The target is a ubiquitin-like domain-containing protein from Tulasnella calospora MUT 4182, possibly just one domain of it: MSDFKLIVTDKLGRQVTVTANPSTTVDQLKELVADKTGLSGPEIILGKKNTYVIYSNGTATLSNYKIDERTPLFMRQ

The starting binder is a nanobody: QVQLVESGGGVVQPGRSLRLSCAASGSISSIRIMGWYRQAPGKQRELVASIYVRVNLPNYADSVKGRFTISRDNSKNTMYLQMNSLKPEDTAVYYCYAHKVGPLSFLDVLRYYYWGQGTQVTVSS

Predicted starting complex, target first:
Amino acid sequence: MSDFKLIVTDKLGRQVTVTANPSTTVDQLKELVADKTGLSGPEIILGKKNTYVIYSNGTATLSNYKIDERTPLFMRQ
Amino acid sequence: QVQLVESGGGVVQPGRSLRLSCAASGSISSIRIMGWYRQAPGKQRELVASIYVRVNLPNYADSVKGRFTISRDNSKNTMYLQMNSLKPEDTAVYYCYAHKVGPLSFLDVLRYYYWGQGTQVTVSS
């Protein structure tokens, strides 16, 4: 599987970039973001930026949600 | 404090396997990552493998992908490195490490590192 970069933006417009792949789970992605920000991984809520889509199934993979390098992500706590 | 104790090093022939263990004790509930670094004589210490402990997400150096496997026993606070198809270039002292991350600002974090004493792995005919 090929790794790709994802950009995750918070409500203040701050951005973090993480490296993931299609079999990364949503919970794993939260932990990657948590590592770079010092936030608590379980408390991070991920969604698709500029939509109402929330990726709520922590065991689902990025491919299950069709998340790829072109998918802009939003986070909140 | 976090204390890390490695075991499982030794001398083996090329193509053989070893399994390293790292037992963690102390204030371990806030550890985010555990892993292994190695240092061969005259070289810089390099990352071998790491794992995000909450979600069991591994990461590997390119030189060991497909040959080494990092894993964790959730019930024992013990991390393992299974090293298969060993080559002479894998000869090094292997160090278990752990780190914690605390916030300083959104894009700026404090990282605290803890190291084991190291275990020698020698791959020689």

We number each chain sequentially, without an antibody scheme. All the structures and changes in binding that follow are computational predictions, not measurements.

The site centers on a target helix bearing Q28, E31, L32, D35 and T37, with the G38–L39 loop and the R14–V16 strand nearby. From the binder's CDR1, R32 forms salt bridges with E31 and D35. In CDR2, Y52, R54, V55 and L57 lie along the helix, while CDR3 reaches D35, T37 and the strand. This design is our first lead.

## Variant 1: positions 54 and 106

We change R to K at position 54 and F to R at position 106, and the calculation strongly disfavors the pair. In the current lead, R54 pairs with the target's E31, and F106 rests against R14, Q15, T37 and M75. The variant has no reliable pose, but lysine offers fewer hydrogen bonds, and R106 might repel R14.

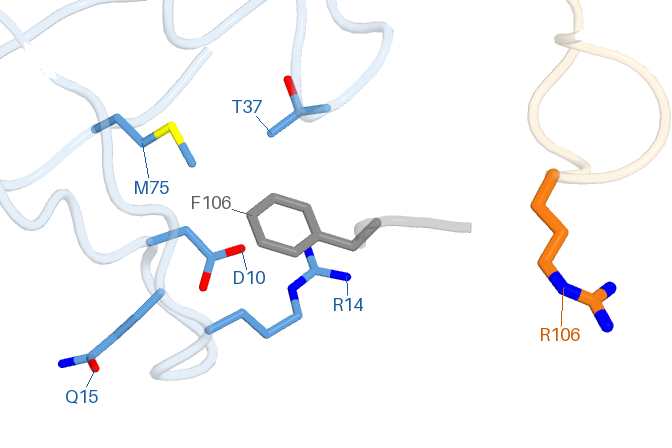
F to R at position 106, overlaid on the lead's pose near R14, Q15 and T37, with the old side chain gray, the new orange and target residues blue. Dashes in these pictures mark polar contacts in a single prediction; the text counts only contacts that most of the models share.

## Variant 2: positions 57 and 105

L to I at position 57, with S to A at position 105, is expected to hurt badly. The binder's L57 lies against Q28 and L32, whereas S105 has no lasting contact. No dependable pose emerges; perhaps isoleucine's earlier branch fits the helix poorly.

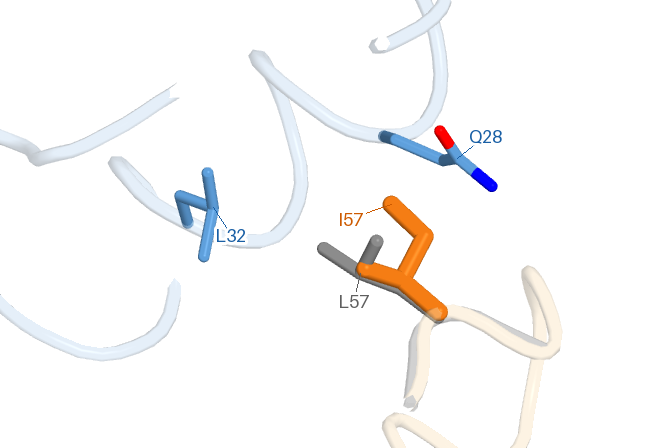
L to I at position 57, overlaid on the lead's pose beside Q28 and L32.

## Variant 3: positions 52 and 106

Y to W at position 52 and F to D at position 106 are computed to be very unfavorable. The binder's Y52 covers E31, L32 and D35 and hydrogen-bonds to D35. The new pose is uncertain, but tryptophan lacks that hydroxyl, and aspartate lacks the packing surface of F106.

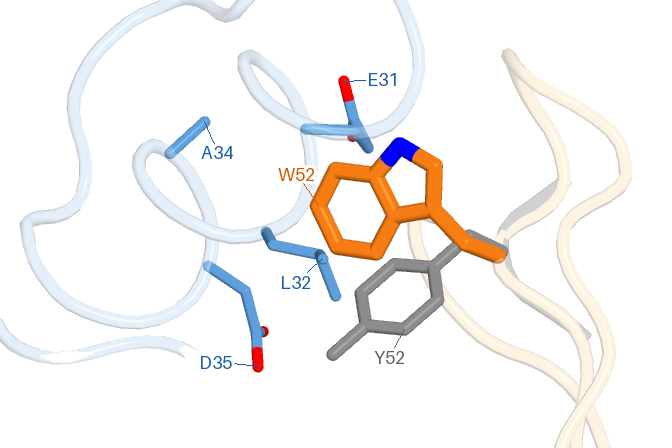
Y to W at position 52, overlaid on the lead's pose near E31, L32 and D35.

## Variant 4: positions 101 and 106

The calculation disfavors V to I at position 101 combined with F to L at position 106. Both stay hydrophobic, yet the binder cannot be placed confidently. Shape may matter, either where V101 meets the target's D35 or where the flat F106 ring meets the strand.

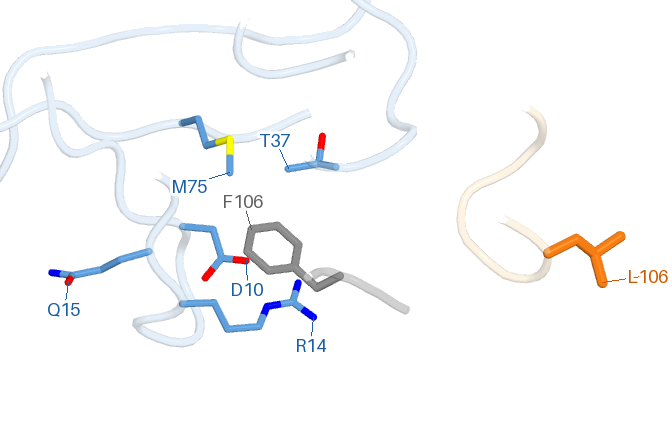
F to L at position 106, overlaid on the lead's pose near R14, Q15 and T37.

## Variant 5: positions 32 and 55

R to N at position 32, alongside V to Q at position 55, is expected to hurt considerably. Asparagine cannot reproduce R32's salt bridges, and glutamine replaces a compact residue nestled against the target's D27, Q28 and E31. Without a trustworthy pose, either remains a suspect.

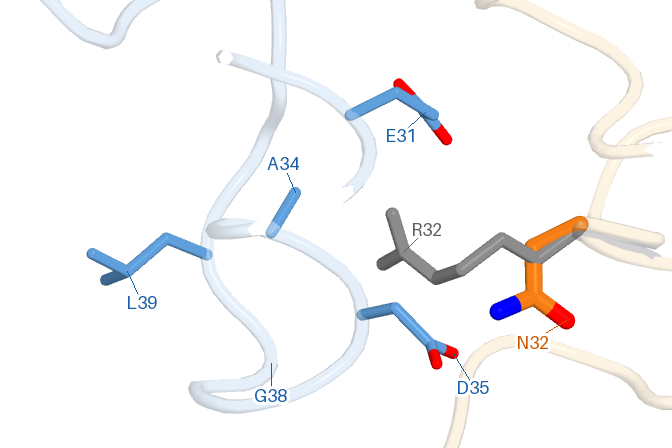
R to N at position 32, overlaid on the lead's pose near E31, D35 and L39.

## Variant 6: positions 56 and 57

N to T at position 56 and L to T at position 57 are strongly disfavored by the calculation. The binder's N56 only grazes Q28, while L57 packs against Q28 and L32. The pose is unresolved, though threonine may be too short and polar to replace leucine.

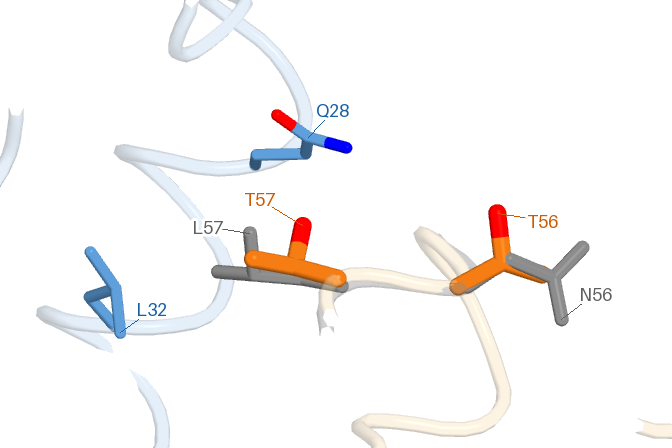
Threonines at positions 56 and 57, overlaid on the lead's pose beside Q28 and L32.

## Variant 7: positions 54 and 55

Changing R to S at position 54 and V to A at position 55 is computed to be highly unfavorable. No convincing pose remains. Both side chains shrink, presumably giving up R54's salt bridge to the target's E31, its reach to G41 and P42, and some of V55's helix packing.

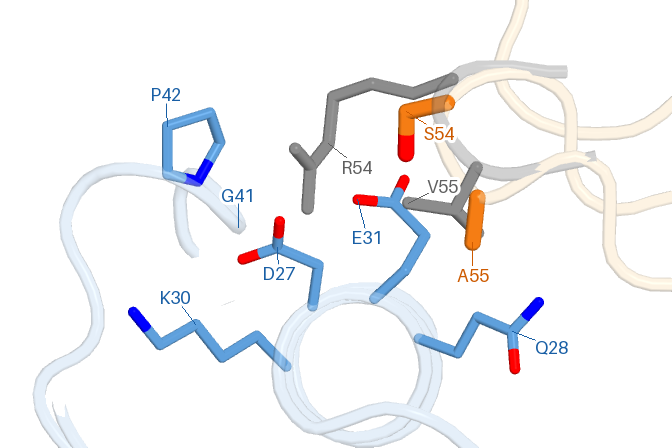
Serine at 54 and alanine at 55, overlaid on the lead's pose near D27, Q28 and E31.

## Variant 8: positions 52 and 107

Y to A at position 52, with L to G at position 107, is expected to do substantial harm. The binder's L107 merely brushes Q15, so losing Y52's ring and hydroxyl seems the likelier cause, although the variant's placement is uncertain.

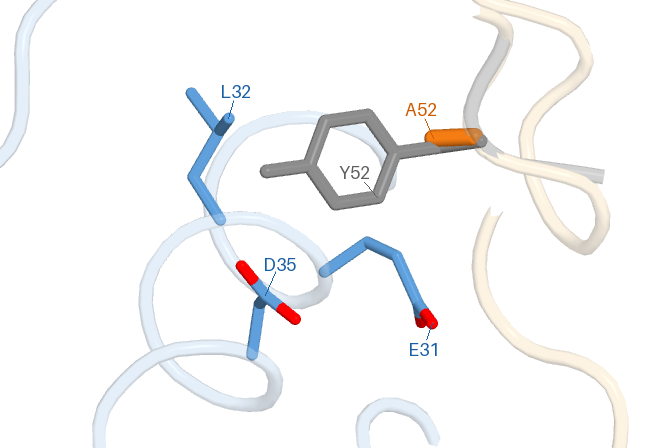
Y to A at position 52, overlaid on the lead's pose near E31, L32 and D35.

## Variant 9: positions 103 and 108

P to R at position 103 and D to E at position 108 are favored by the calculation. Proline only skims the target's T37 and G38; the longer arginine packs against both and L39, a plausible source of the gain. Position 108 makes no stable contact either way. This becomes the current lead.

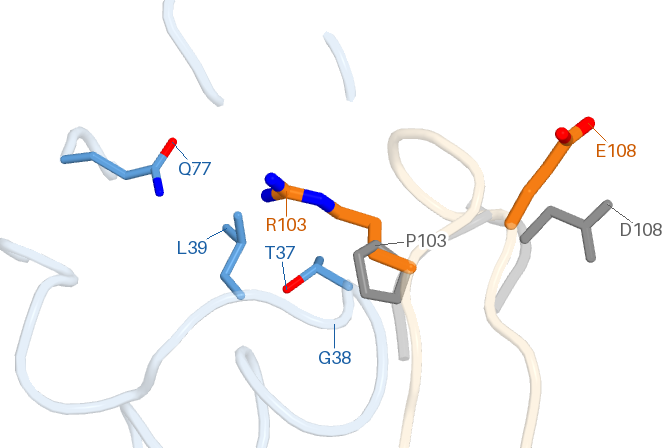
Arginine at 103 and glutamate at 108, with the target's T37, G38 and L39.

## Variant 10: positions 99 and 101

H to R at position 99, with V to T at position 101, is computed to be favorable. Both old residues scarcely reach the target's D35. Now R99 forms a salt bridge with it and T101 a hydrogen bond, apparently outweighing the loss of the binder's R111 salt bridge there. We carry both forward.

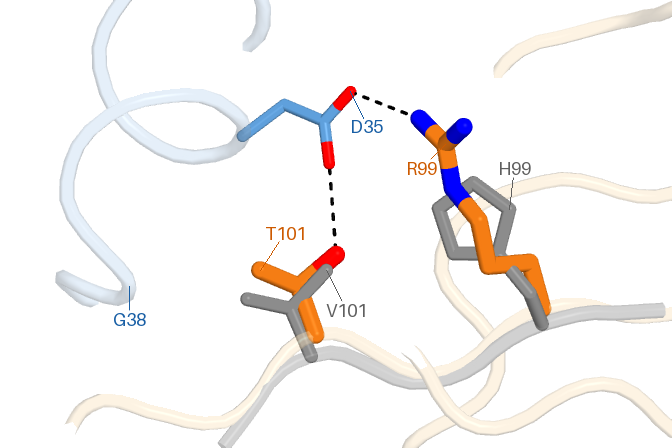
Arginine at 99 and threonine at 101, with the target's D35 and G38.

## Variant 11: positions 101 and 107

T to N at position 101 and L to M at position 107 are computed to be roughly neutral. Asparagine keeps the hydrogen bond to the target's D35 but loses the packing. Residue 107 trades V16 for T37, including a bond between backbones. The current lead stays.

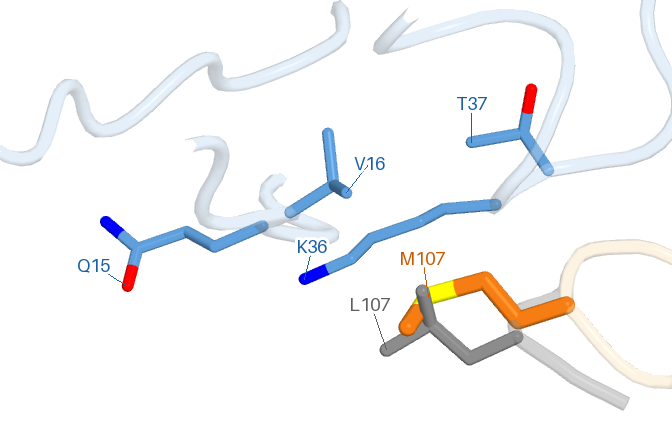
L to M at position 107, near the target's V16 and T37.

## Variant 12: positions 33 and 110

I to V at position 33, plus L to E at position 110, is expected to help. I33 has only a glancing contact with the target's D35, and neither new residue holds onto the target. The binder's R111 regains its D35 salt bridge, but direct contacts do not explain why. This is now the current lead.

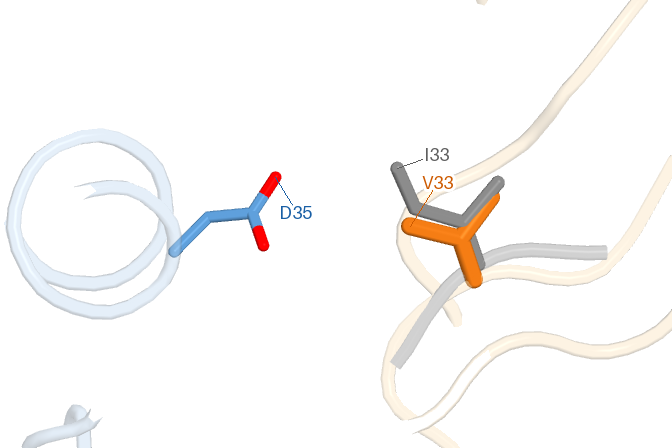
I to V at position 33, with the target's D35.

## Variant 13: positions 99 and 101

R to K at position 99 and T to S at position 101 are disfavored by the calculation. Lysine preserves the salt bridge to the target's D35, but serine loses the hydrogen bond, and R111's salt bridge disappears too. Keeping charge and hydroxyl is seemingly not enough, and we retain the current lead.

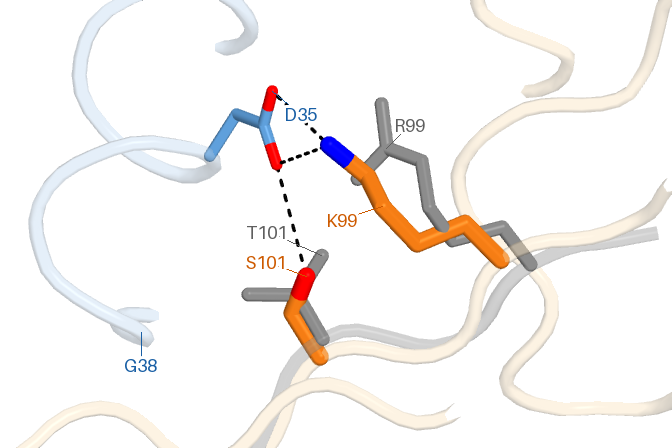
Lysine at 99 and serine at 101, with the target's D35 and G38.

## Variant 14: positions 107 and 109

L to Y at position 107, with V to S at position 109, is expected to make little difference. Tyrosine leaves T37 and hydrogen-bonds to the target backbone at R14 and Q15. Serine also gives up T37, bonding to the D35 backbone as the binder's R111 lets go of it. These exchanges may cancel, and the current lead stands.

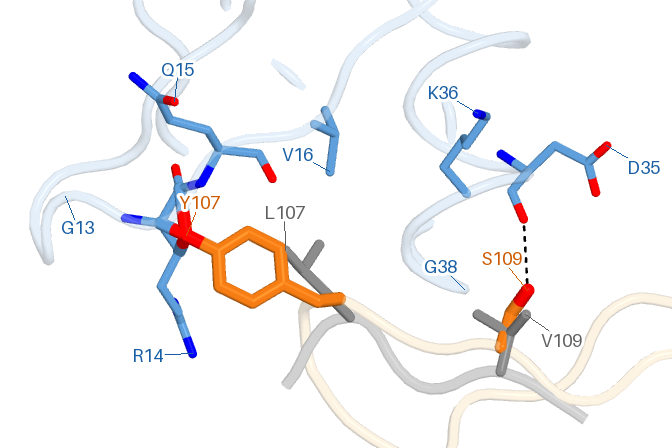
Tyrosine at 107 and serine at 109, near R14, Q15, V16 and D35.

## Variant 15: positions 32 and 52

The calculation heavily disfavors R to G at position 32 together with Y to I at position 52. Glycine loses all of R32's contacts. Isoleucine still packs on the target's E31 and L32 but abandons D35, and the hydrogen bond from the binder's T101 goes too. Stripping partners from the acidic residues probably explains the drop.

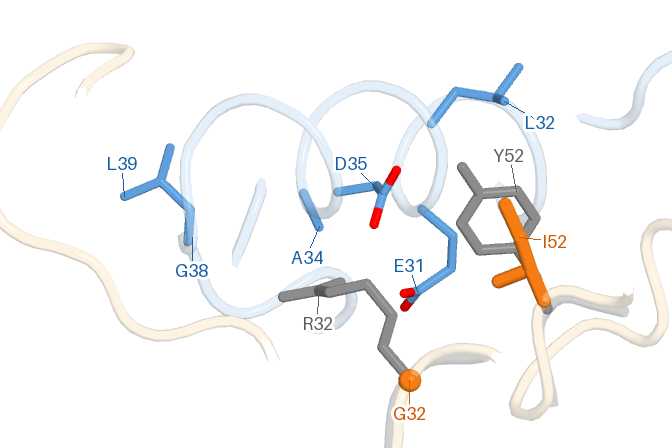
Glycine at 32 and isoleucine at 52, near E31, L32 and D35.

## Variant 16: positions 54 and 56

R to H at position 54 and N to Q at position 56 are expected to hurt. Residue 56 still just grazes the target's Q28. Histidine hardly reaches E31, losing the salt bridge and the hydrogen bond to D27's backbone. New contacts from the binder's R32 and R103 apparently fail to compensate.

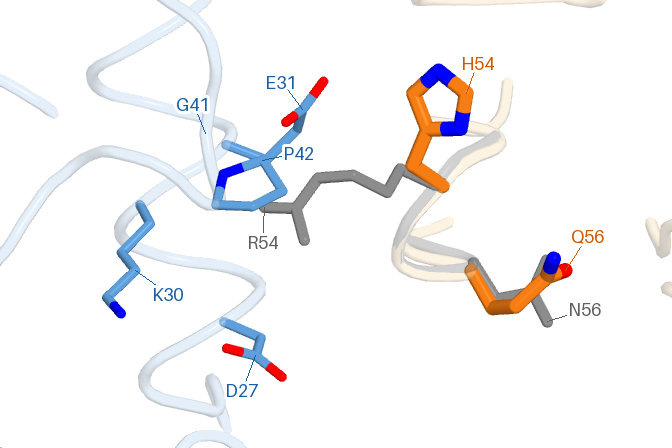
Histidine at 54 and glutamine at 56, with D27, E31, G41 and P42.

## Variant 17: positions 52 and 56

Y to D at position 52, with N to D at position 56, is computed to be very unfavorable. No reliable pose is found. Beyond removing Y52's packing and hydroxyl, these substitutions bring negative charge toward the target's E31 and D35, which likely repel it.

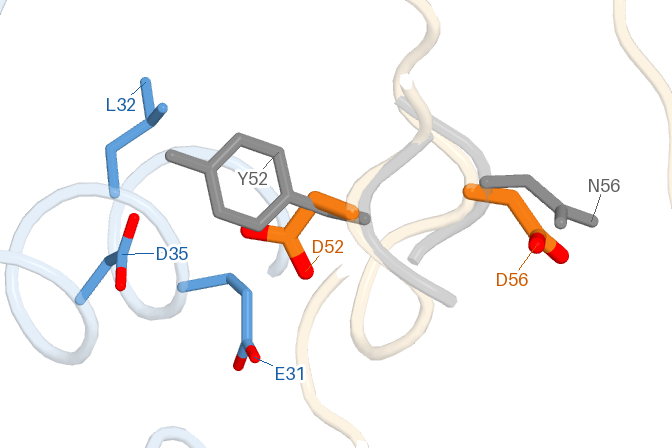
Aspartates at 52 and 56, overlaid on the lead's pose near E31, L32 and D35.

## What the predictions favor

The best design is variant 12, which also carries the substitutions of variants 9 and 10: QVQLVESGGGVVQPGRSLRLSCAASGSISSIRVMGWYRQAPGKQRELVASIYVRVNLPNYADSVKGRFTISRDNSKNTMYLQMNSLKPEDTAVYYCYARKTGRLSFLEVERYYYWGQGTQVTVSS

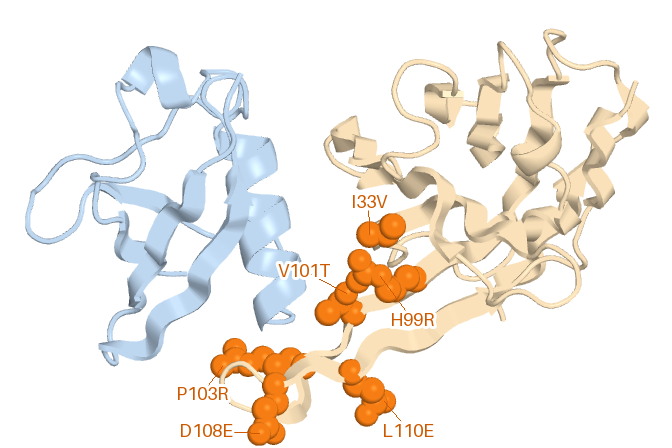
The final complex, with the target pale blue, the binder pale orange and side chains changed from the start as orange spheres.

This design is predicted to bind far better than the start, with a confidently modelled interface. Since substitutions always come in pairs, individual roles remain inferences.

Above all, the predictions favor positive charge and hydrogen-bond donors around the target's E31 and D35. That means binder arginines at 32, 54, 99 and 111, tyrosine at 52, and threonine or perhaps asparagine at 101. They also favor the binder's V55 and L57 packing along the helix, R103 against the loop, and F106 against the target's R14. Positions 107 and 109 appear more tolerant.

The changes to avoid, on these predictions, are shortening the arginines at 32 and 54, replacing the rings at 52 and 106, and facing the acidic helix with more acid. Even conservative substitutions along CDR2 deserve caution.